# Mutating a helical minibinder against a DUF4817 protein

Our target was a bacterial DUF4817 domain-containing protein, and the sequence used may represent just one domain of it. The site had two neighbouring parts: a helix bearing both hydrophobic and charged side chains, and a set of strands.

The target sequence: MAENIDDISINYEDDEGRLLVKELKKEVLTRGSWTTIMFLYQEMDKKTGDYGPPKATIRRYKKQGGYFRPQSKFNISNAKQALKIAEVLSDWFSEEK

The starting design, an 80-residue minibinder: MSAAELKWLAEFVKVLAGLALERTGSARRAKAAFRWYARGLRRWVGRRASPREMRTLDRFLRQMRREFLPDVPEFMRDNA

Predicted starting complex, target first:
Amino acid sequence: MAENIDDISINYEDDEGRLLVKELKKEVLTRGSWTTIMFLYQEMDKKTGDYGPPKATIRRYKKQGGYFRPQSKFNISNAKQALKIAEVLSDWFSEEK
Amino acid sequence: MSAAELKWLAEFVKVLAGLALERTGSARRAKAAFRWYARGLRRWVGRRASPREMRTLDRFLRQMRREFLPDVPEFMRDNA
């Protein structure tokens, strides 16, 4: 568990040292004892060793006892989901102008 | 739209309301943000969904409102 927001990463290696989840981008949306981060990432296909298409996830953390502990996540698992969220947001904010 | 997709969209509203809570530190402002985002989602889904699907969405939105702000009785708190 990380003590600092800058050290929080979604990178994950298995016991054999393979990077099964590869962080591509990290965007801190809010900072504080409650911290929300959006990650862009890829997952390794264990059969080929190649990384699949990018996915996004929004992760929330709470600092407890000096460490940021995972609390919740929201996954954007494919391009169709990403485009749907973008369409919804565009619709909402098109009326604000 | 499936129930799973409607739940997933409602979860996104919960995420945004959670961000509003984190940015403002105010439960009142976060509840207002939740209502604004929920109205936007209902408008978007309503152009594409049946009345039954809208009732399903509204059920999930009520669930998400409870979850992003733990409005539990004072003798029972579910915050860790």

At the outset, the binder's first helix lay across the target's strands and helix, while its second ran along the target helix, around Trp92. Each trial added mutations to the working design, meaning the best one so far, and was compared with it. Every structure and every change in binding here came from a computer model judging predicted interfaces, and none was measured.

## Trial 1: Phe12→Leu/Arg43→Lys

Phe12→Leu/Arg43→Lys was predicted to be severely damaging. In the binder's first helix, Phe12 had nestled against target Phe74, Ile85 and Leu89, while Arg43, in the second, had formed a salt bridge with target Glu95. The variant could not be placed reliably. Lysine kept the charge, so suspicion fell on leucine underfilling the hydrophobic patch, though the two mutations were not separated.

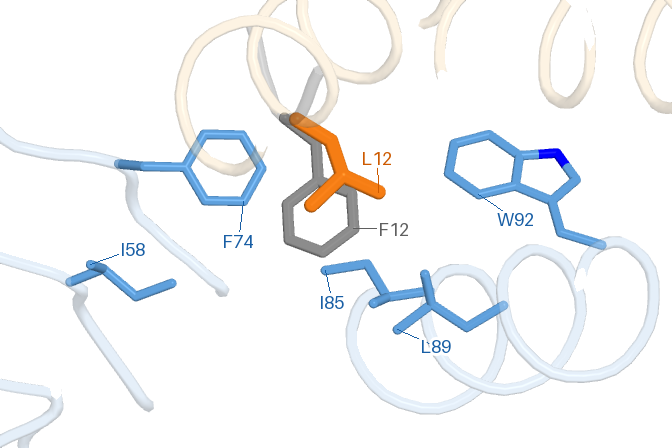
Phe12→Leu, with the old side chain in gray, the new one in orange, and target Ile58, Phe74, Ile85, Leu89 and Trp92 in blue. Dashes in these pictures mark polar contacts in a single prediction; only those that persist from model to model count as bonds in the text.

## Trial 2: Val15→Asp/Gly40→Pro

With Val15→Asp/Gly40→Pro, the design ranked far worse. Binder Val15 had touched target Ile58 and Phe74, and the backbone of binder Gly40 had hydrogen-bonded to target Trp92. No dependable complex emerged. Either mutation could have been responsible, since burying a charge is costly and proline tends to break a helix.

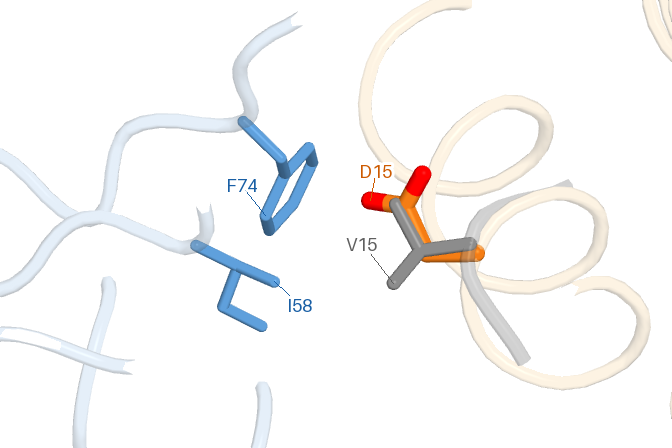
Val15→Asp, overlaid on the earlier pose, beside target Ile58 and Phe74.

## Trial 3: Phe12→Tyr/Arg43→Met

The pair Phe12→Tyr/Arg43→Met ranked far worse, leaving the binder's position uncertain. Tyrosine may have pushed a hydroxyl into the greasy patch around target Ile85 and Leu89, and neutral methionine could not have kept the salt bridge to target Glu95.

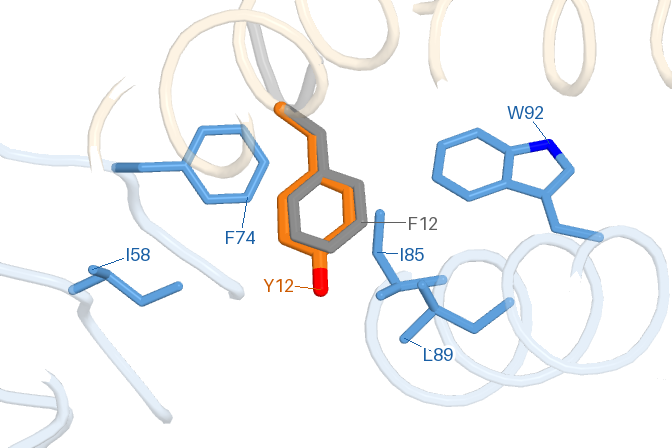
Phe12→Tyr, overlaid on the earlier pose, among target Ile58, Phe74, Ile85, Leu89 and Trp92.

## Trial 4: Val15→Thr/Asp71→Glu

Val15→Thr/Asp71→Glu was predicted to be strongly advantageous and became the working design. Threonine, shaped much like valine, kept the contacts with target Ile58 and Phe74. In the binder's third helix, Asp71 had made no lasting contact, whereas Glu71 lay against target Trp34 and formed a salt bridge with target Arg60. Binder Phe12 also gained target Trp92, while binder Trp36 lost target Glu96. Glutamate's longer reach was a plausible explanation, but the gain belonged to the pair.

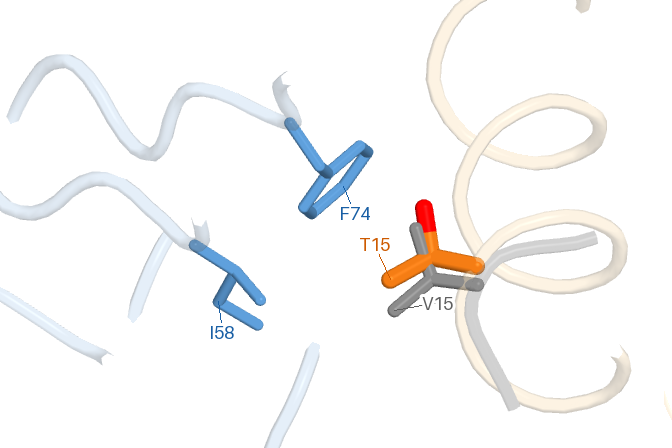
Val15→Thr beside target Ile58 and Phe74.

## Trial 5: Arg23→Pro/Asp78→Glu

Next came Arg23→Pro/Asp78→Glu, which ranked worse. Proline gave up binder Arg23's hydrogen bond to the backbone of target Leu29, and neighbouring Glu22 lost its packing against target Thr30 and Trp34 and its hydrogen bond to target Thr36. That suggested a local distortion of the first helix. Binder Glu78 kept the salt bridge to target Lys62 and added packing there.

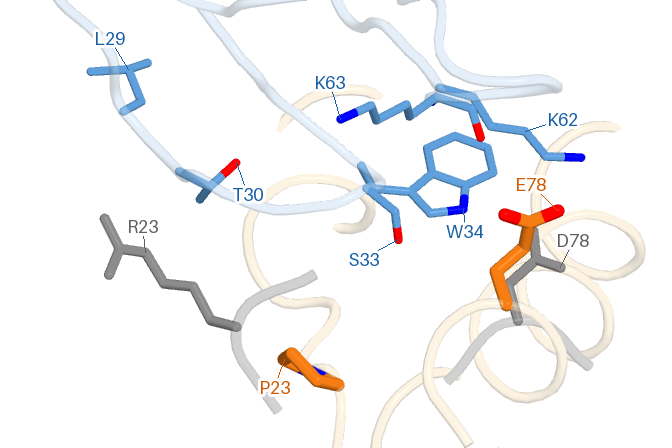
Arg23→Pro/Asp78→Glu with target Leu29, Thr30, Ser33, Trp34, Lys62 and Lys63.

## Trial 6: Phe12→Lys/Arg23→Glu

Phe12→Lys/Arg23→Glu was predicted to be highly damaging, and gave no trustworthy arrangement of the chains. Lysine would have put a charge where the ring had met target Phe74, Ile85, Leu89 and Trp92. Glutamate, unable to donate a hydrogen bond as arginine does, probably could not hold the backbone of target Leu29.

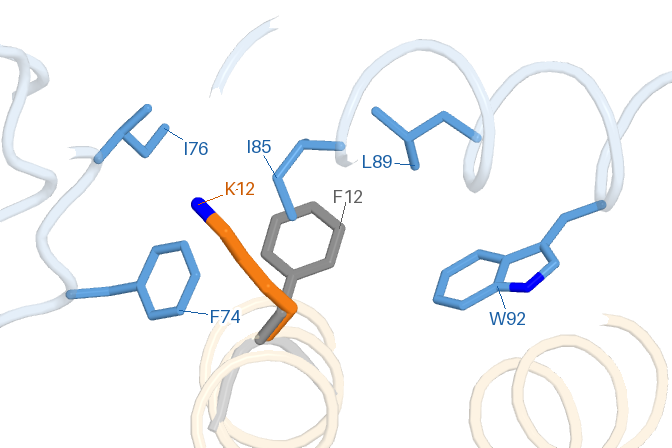
Phe12→Lys, overlaid on the earlier pose, among target Phe74, Ile76, Ile85, Leu89 and Trp92.

## Trial 7: Leu16→Val/Leu19→Ala

Shortening two first-helix side chains, Leu16→Val/Leu19→Ala, made the design rank far worse. Binder Leu16 had rested on target Trp92, and binder Leu19 on target Leu29 and Thr36. The model found no convincing placement, perhaps because the smaller residues left gaps against both parts of the site.

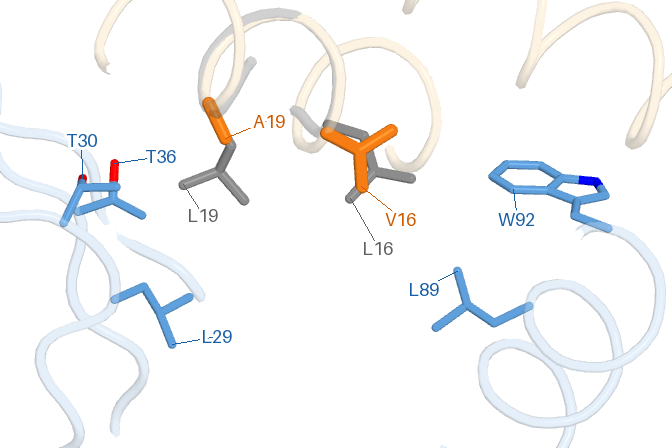
Leu16→Val/Leu19→Ala, overlaid on the earlier pose, with target Leu29, Thr30, Thr36, Leu89 and Trp92.

## Trial 8: Ala3→Pro/Arg23→Lys

Ala3→Pro/Arg23→Lys ranked far better, and both mutations were carried forward. Binder position 3, near the start of the first helix, had no persistent target contact before or after. Binder Lys23 kept the hydrogen bond to the backbone of target Leu29 and added packing against target Thr30. Elsewhere, binder Asn79 gained a hydrogen bond to target Ser33, and binder Leu41 eased off target Trp92. Lysine may have fitted this strand better, but these modest changes did not fully explain so large a gain.

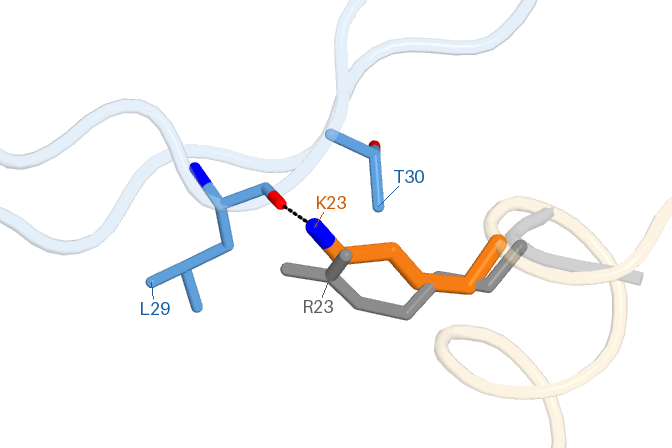
Arg23→Lys beside target Leu29 and Thr30.

## Trial 9: Trp44→Tyr/Phe75→Tyr

Two aromatic swaps, Trp44→Tyr/Phe75→Tyr, were predicted to be very damaging. Binder Tyr44 still covered target Lys84, Glu87, Val88 and Asp91, even adding hydrogen bonds to the first two. But binder residues 74 and 75 both lost their packing against target Trp34, and binder Lys23 lost its bond to target Leu29. Losses on the strands may have outweighed the new contacts on the target helix.

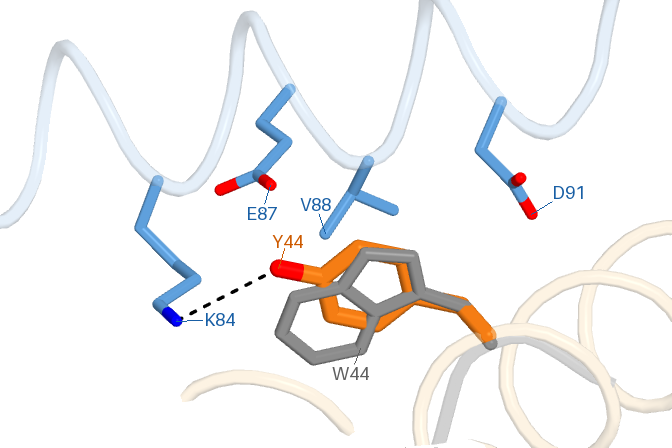
Trp44→Tyr against target Lys84, Glu87, Val88 and Asp91.

## Trial 10: Phe12→Met/Glu22→Thr

The design carrying Phe12→Met/Glu22→Thr ranked worse. Methionine stayed in the hydrophobic patch, exchanging target Leu89 for Val88. Binder Thr22 kept contact with target Thr30 and Trp34 but lacked glutamate's hydrogen bond to target Thr36 and salt bridge to target Arg60. The cost could have come from that thinner polar network, the missing ring, or both.

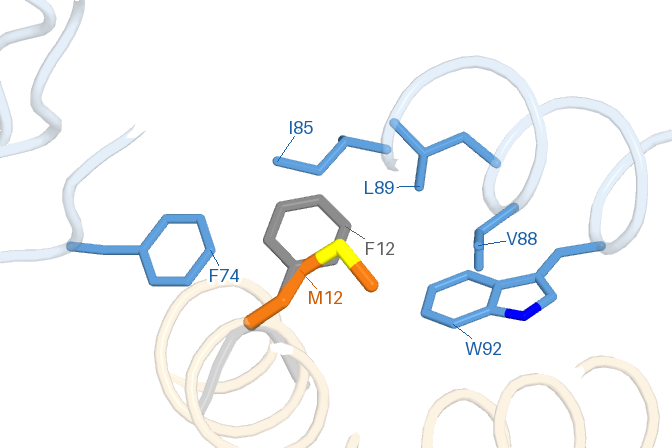
Phe12→Met among target Phe74, Ile85, Val88, Leu89 and Trp92.

## Trial 11: Arg43→His/Glu74→Gln

Arg43→His/Glu74→Gln was predicted to be tolerated, ranking about the same, and was not kept. Binder His43 replaced the salt bridge to target Glu95 with a hydrogen bond. Binder Gln74 stayed against target Trp34 but lost the salt bridge to target Lys62. Apparently neither charge pair was essential.

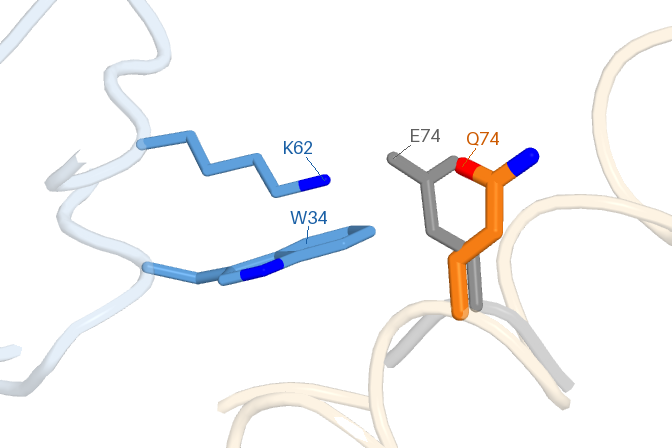
Glu74→Gln beside target Trp34 and Lys62.

## Trial 12: Tyr37→Val/Trp44→Phe

In the binder's second helix, Tyr37→Val/Trp44→Phe ranked far worse. Tyr37 had leaned on target Trp92, and Trp44 had spanned target Lys84, Glu87, Val88 and Asp91. The variant's docking was unresolved, and the smaller side chains probably covered too little of the target helix.

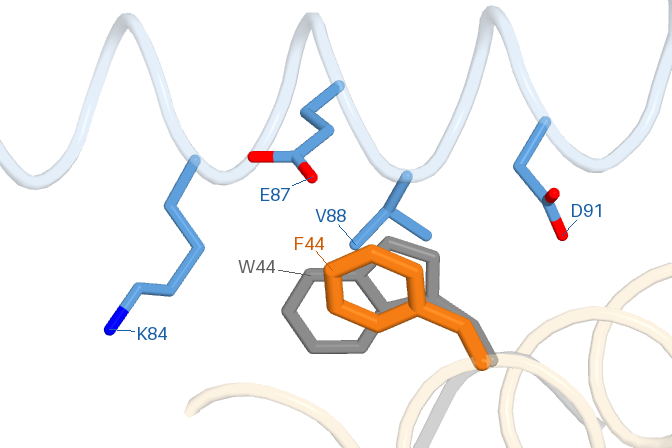
Trp44→Phe, overlaid on the earlier pose, against target Lys84, Glu87, Val88 and Asp91.

## Trial 13: Leu19→Ala/Glu22→Asp

Together, Leu19→Ala/Glu22→Asp were predicted to be severely damaging, with no reliable complex to inspect. Alanine removed most of a side chain that had touched target Leu29, Thr30 and Thr36. Aspartate kept glutamate's charge but may have been too short to link target Thr30, Thr36 and Arg60. Binder Ala19 had now fared badly twice, though never alone.

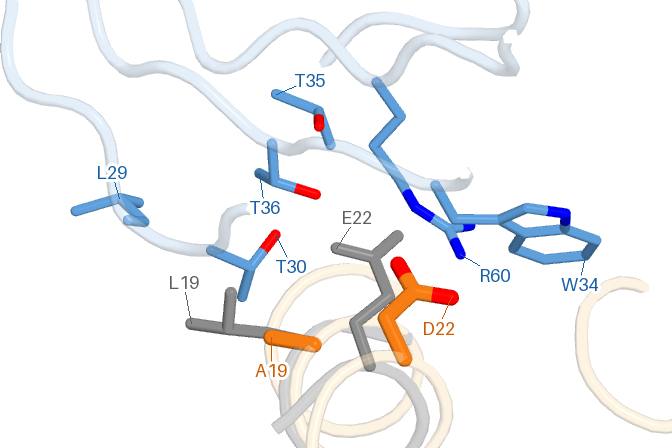
Leu19→Ala/Glu22→Asp, overlaid on the earlier pose, with target Leu29, Thr30, Trp34, Thr36 and Arg60.

## Trial 14: Leu19→Met/Tyr37→Ile

Leu19→Met/Tyr37→Ile ranked far worse, and the model could not settle where the binder sat. Both replacements were hydrophobic, which suggested that shape mattered too: leucine's branching against target Leu29, Thr30 and Thr36, tyrosine's ring against target Trp92, or both.

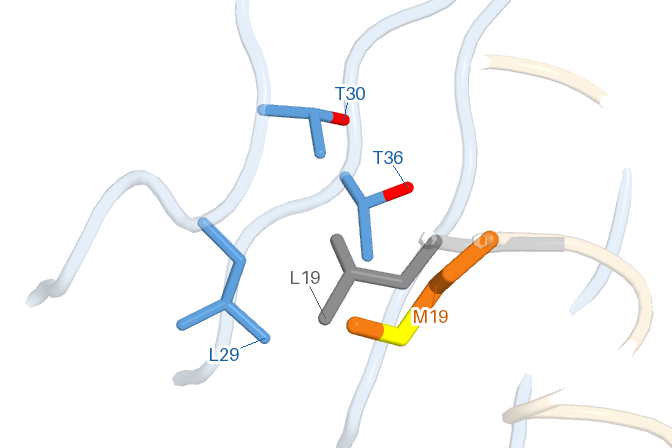
Leu19→Met, overlaid on the earlier pose, beside target Leu29, Thr30 and Thr36.

## Trial 15: Gly18→Tyr/Asn79→Tyr

After Gly18→Tyr/Asn79→Tyr, the ranking was essentially unchanged, so the working design stood. Binder Gly18 had only grazed target Arg60, and tyrosine now lay against it. In the third helix, binder Tyr79 lost asparagine's hydrogen bond to target Ser33. The effects may have cancelled, or both may have been small.

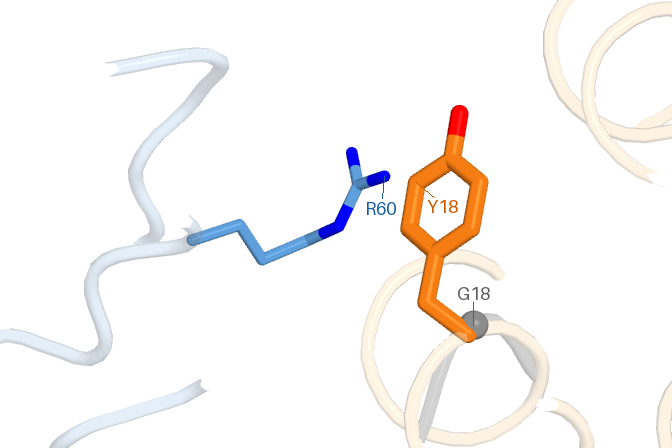
Gly18→Tyr beside target Arg60.

## Trial 16: Leu41→Met/Glu71→Asp

Leu41→Met/Glu71→Asp was predicted to be strongly damaging. Binder Met41 packed against target Val88 and Trp92, which leucine had merely brushed. However, binder Asp71 let go of target Trp34 and Arg60. Binder Glu74 and Phe75 also came off that tryptophan, and Glu74 lost its salt bridge to target Lys62. Alongside trial 4, this suggested that Glu71 helped anchor the third helix.

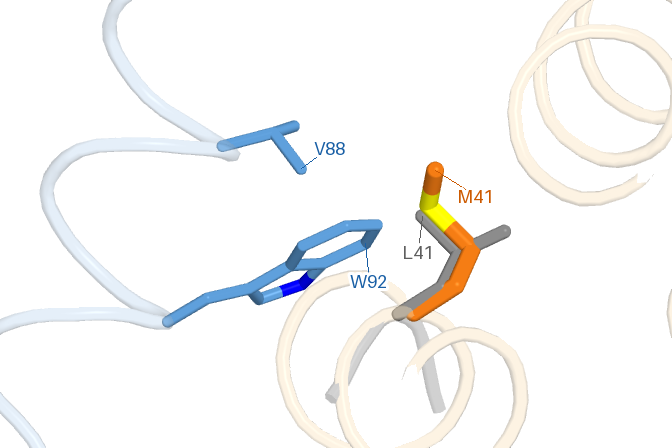
Leu41→Met beside target Val88 and Trp92.

## Trial 17: Lys23→Asn/Asp78→Ser

With Lys23→Asn/Asp78→Ser, the design ranked far worse. Binder Asn23 lost the bond to target Leu29 and scarcely reached target Thr30. Binder Ser78 lost the hydrogen bond that aspartate made to target Trp34 in this working design, and binder Glu74 parted from target Trp34 and Lys62. Both replacements seemed too short to keep their partners.

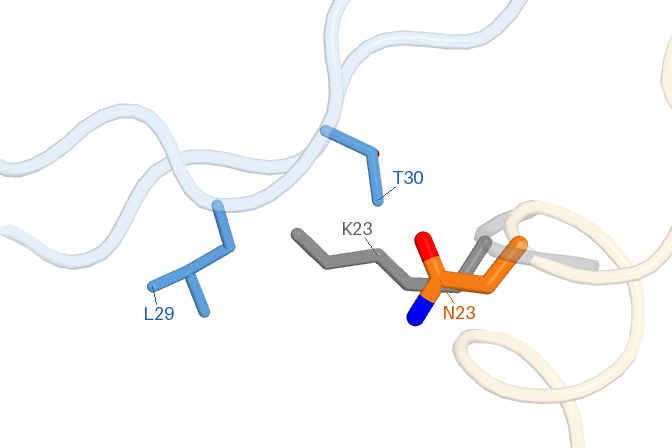
Lys23→Asn beside target Leu29 and Thr30.

## Ala3→Pro/Val15→Thr/Arg23→Lys/Asp71→Glu

The best design combined the mutations of trials 4 and 8. It ranked far better than the start, and its interface was predicted with confidence.

Its sequence: MSPAELKWLAEFVKTLAGLALEKTGSARRAKAAFRWYARGLRRWVGRRASPREMRTLDRFLRQMRREFLPEVPEFMRDNA

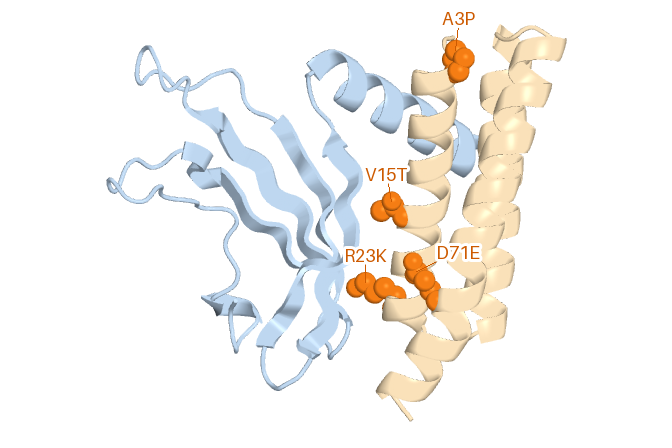
The whole final complex, with the target in pale blue, the binder in pale orange and the side chains that differ from the start as orange spheres.

So what did this target want? Because mutations came in pairs, the preferences at single positions remained inferences. In the binder's first helix, the predictions favored a closely fitted hydrophobic face of Phe12, Leu16 and Leu19, with a small, uncharged residue at 15. They also favored the long polar side chains of Glu22 and Lys23 against the target strands. In the second helix, they favored the large aromatics Tyr37 and Trp44 along the target helix. In the third, they favored Glu71 reaching target Arg60 and joining binder Phe75 and Asp78 around target Trp34.

The predictions left room for change at binder positions 18, 43, 74 and 79. They argued against charges at 12 or 15, prolines at the helical contact positions 23 and 40, and shortening or reshaping the side chains that carried the interface, even when charge or hydrophobicity was preserved.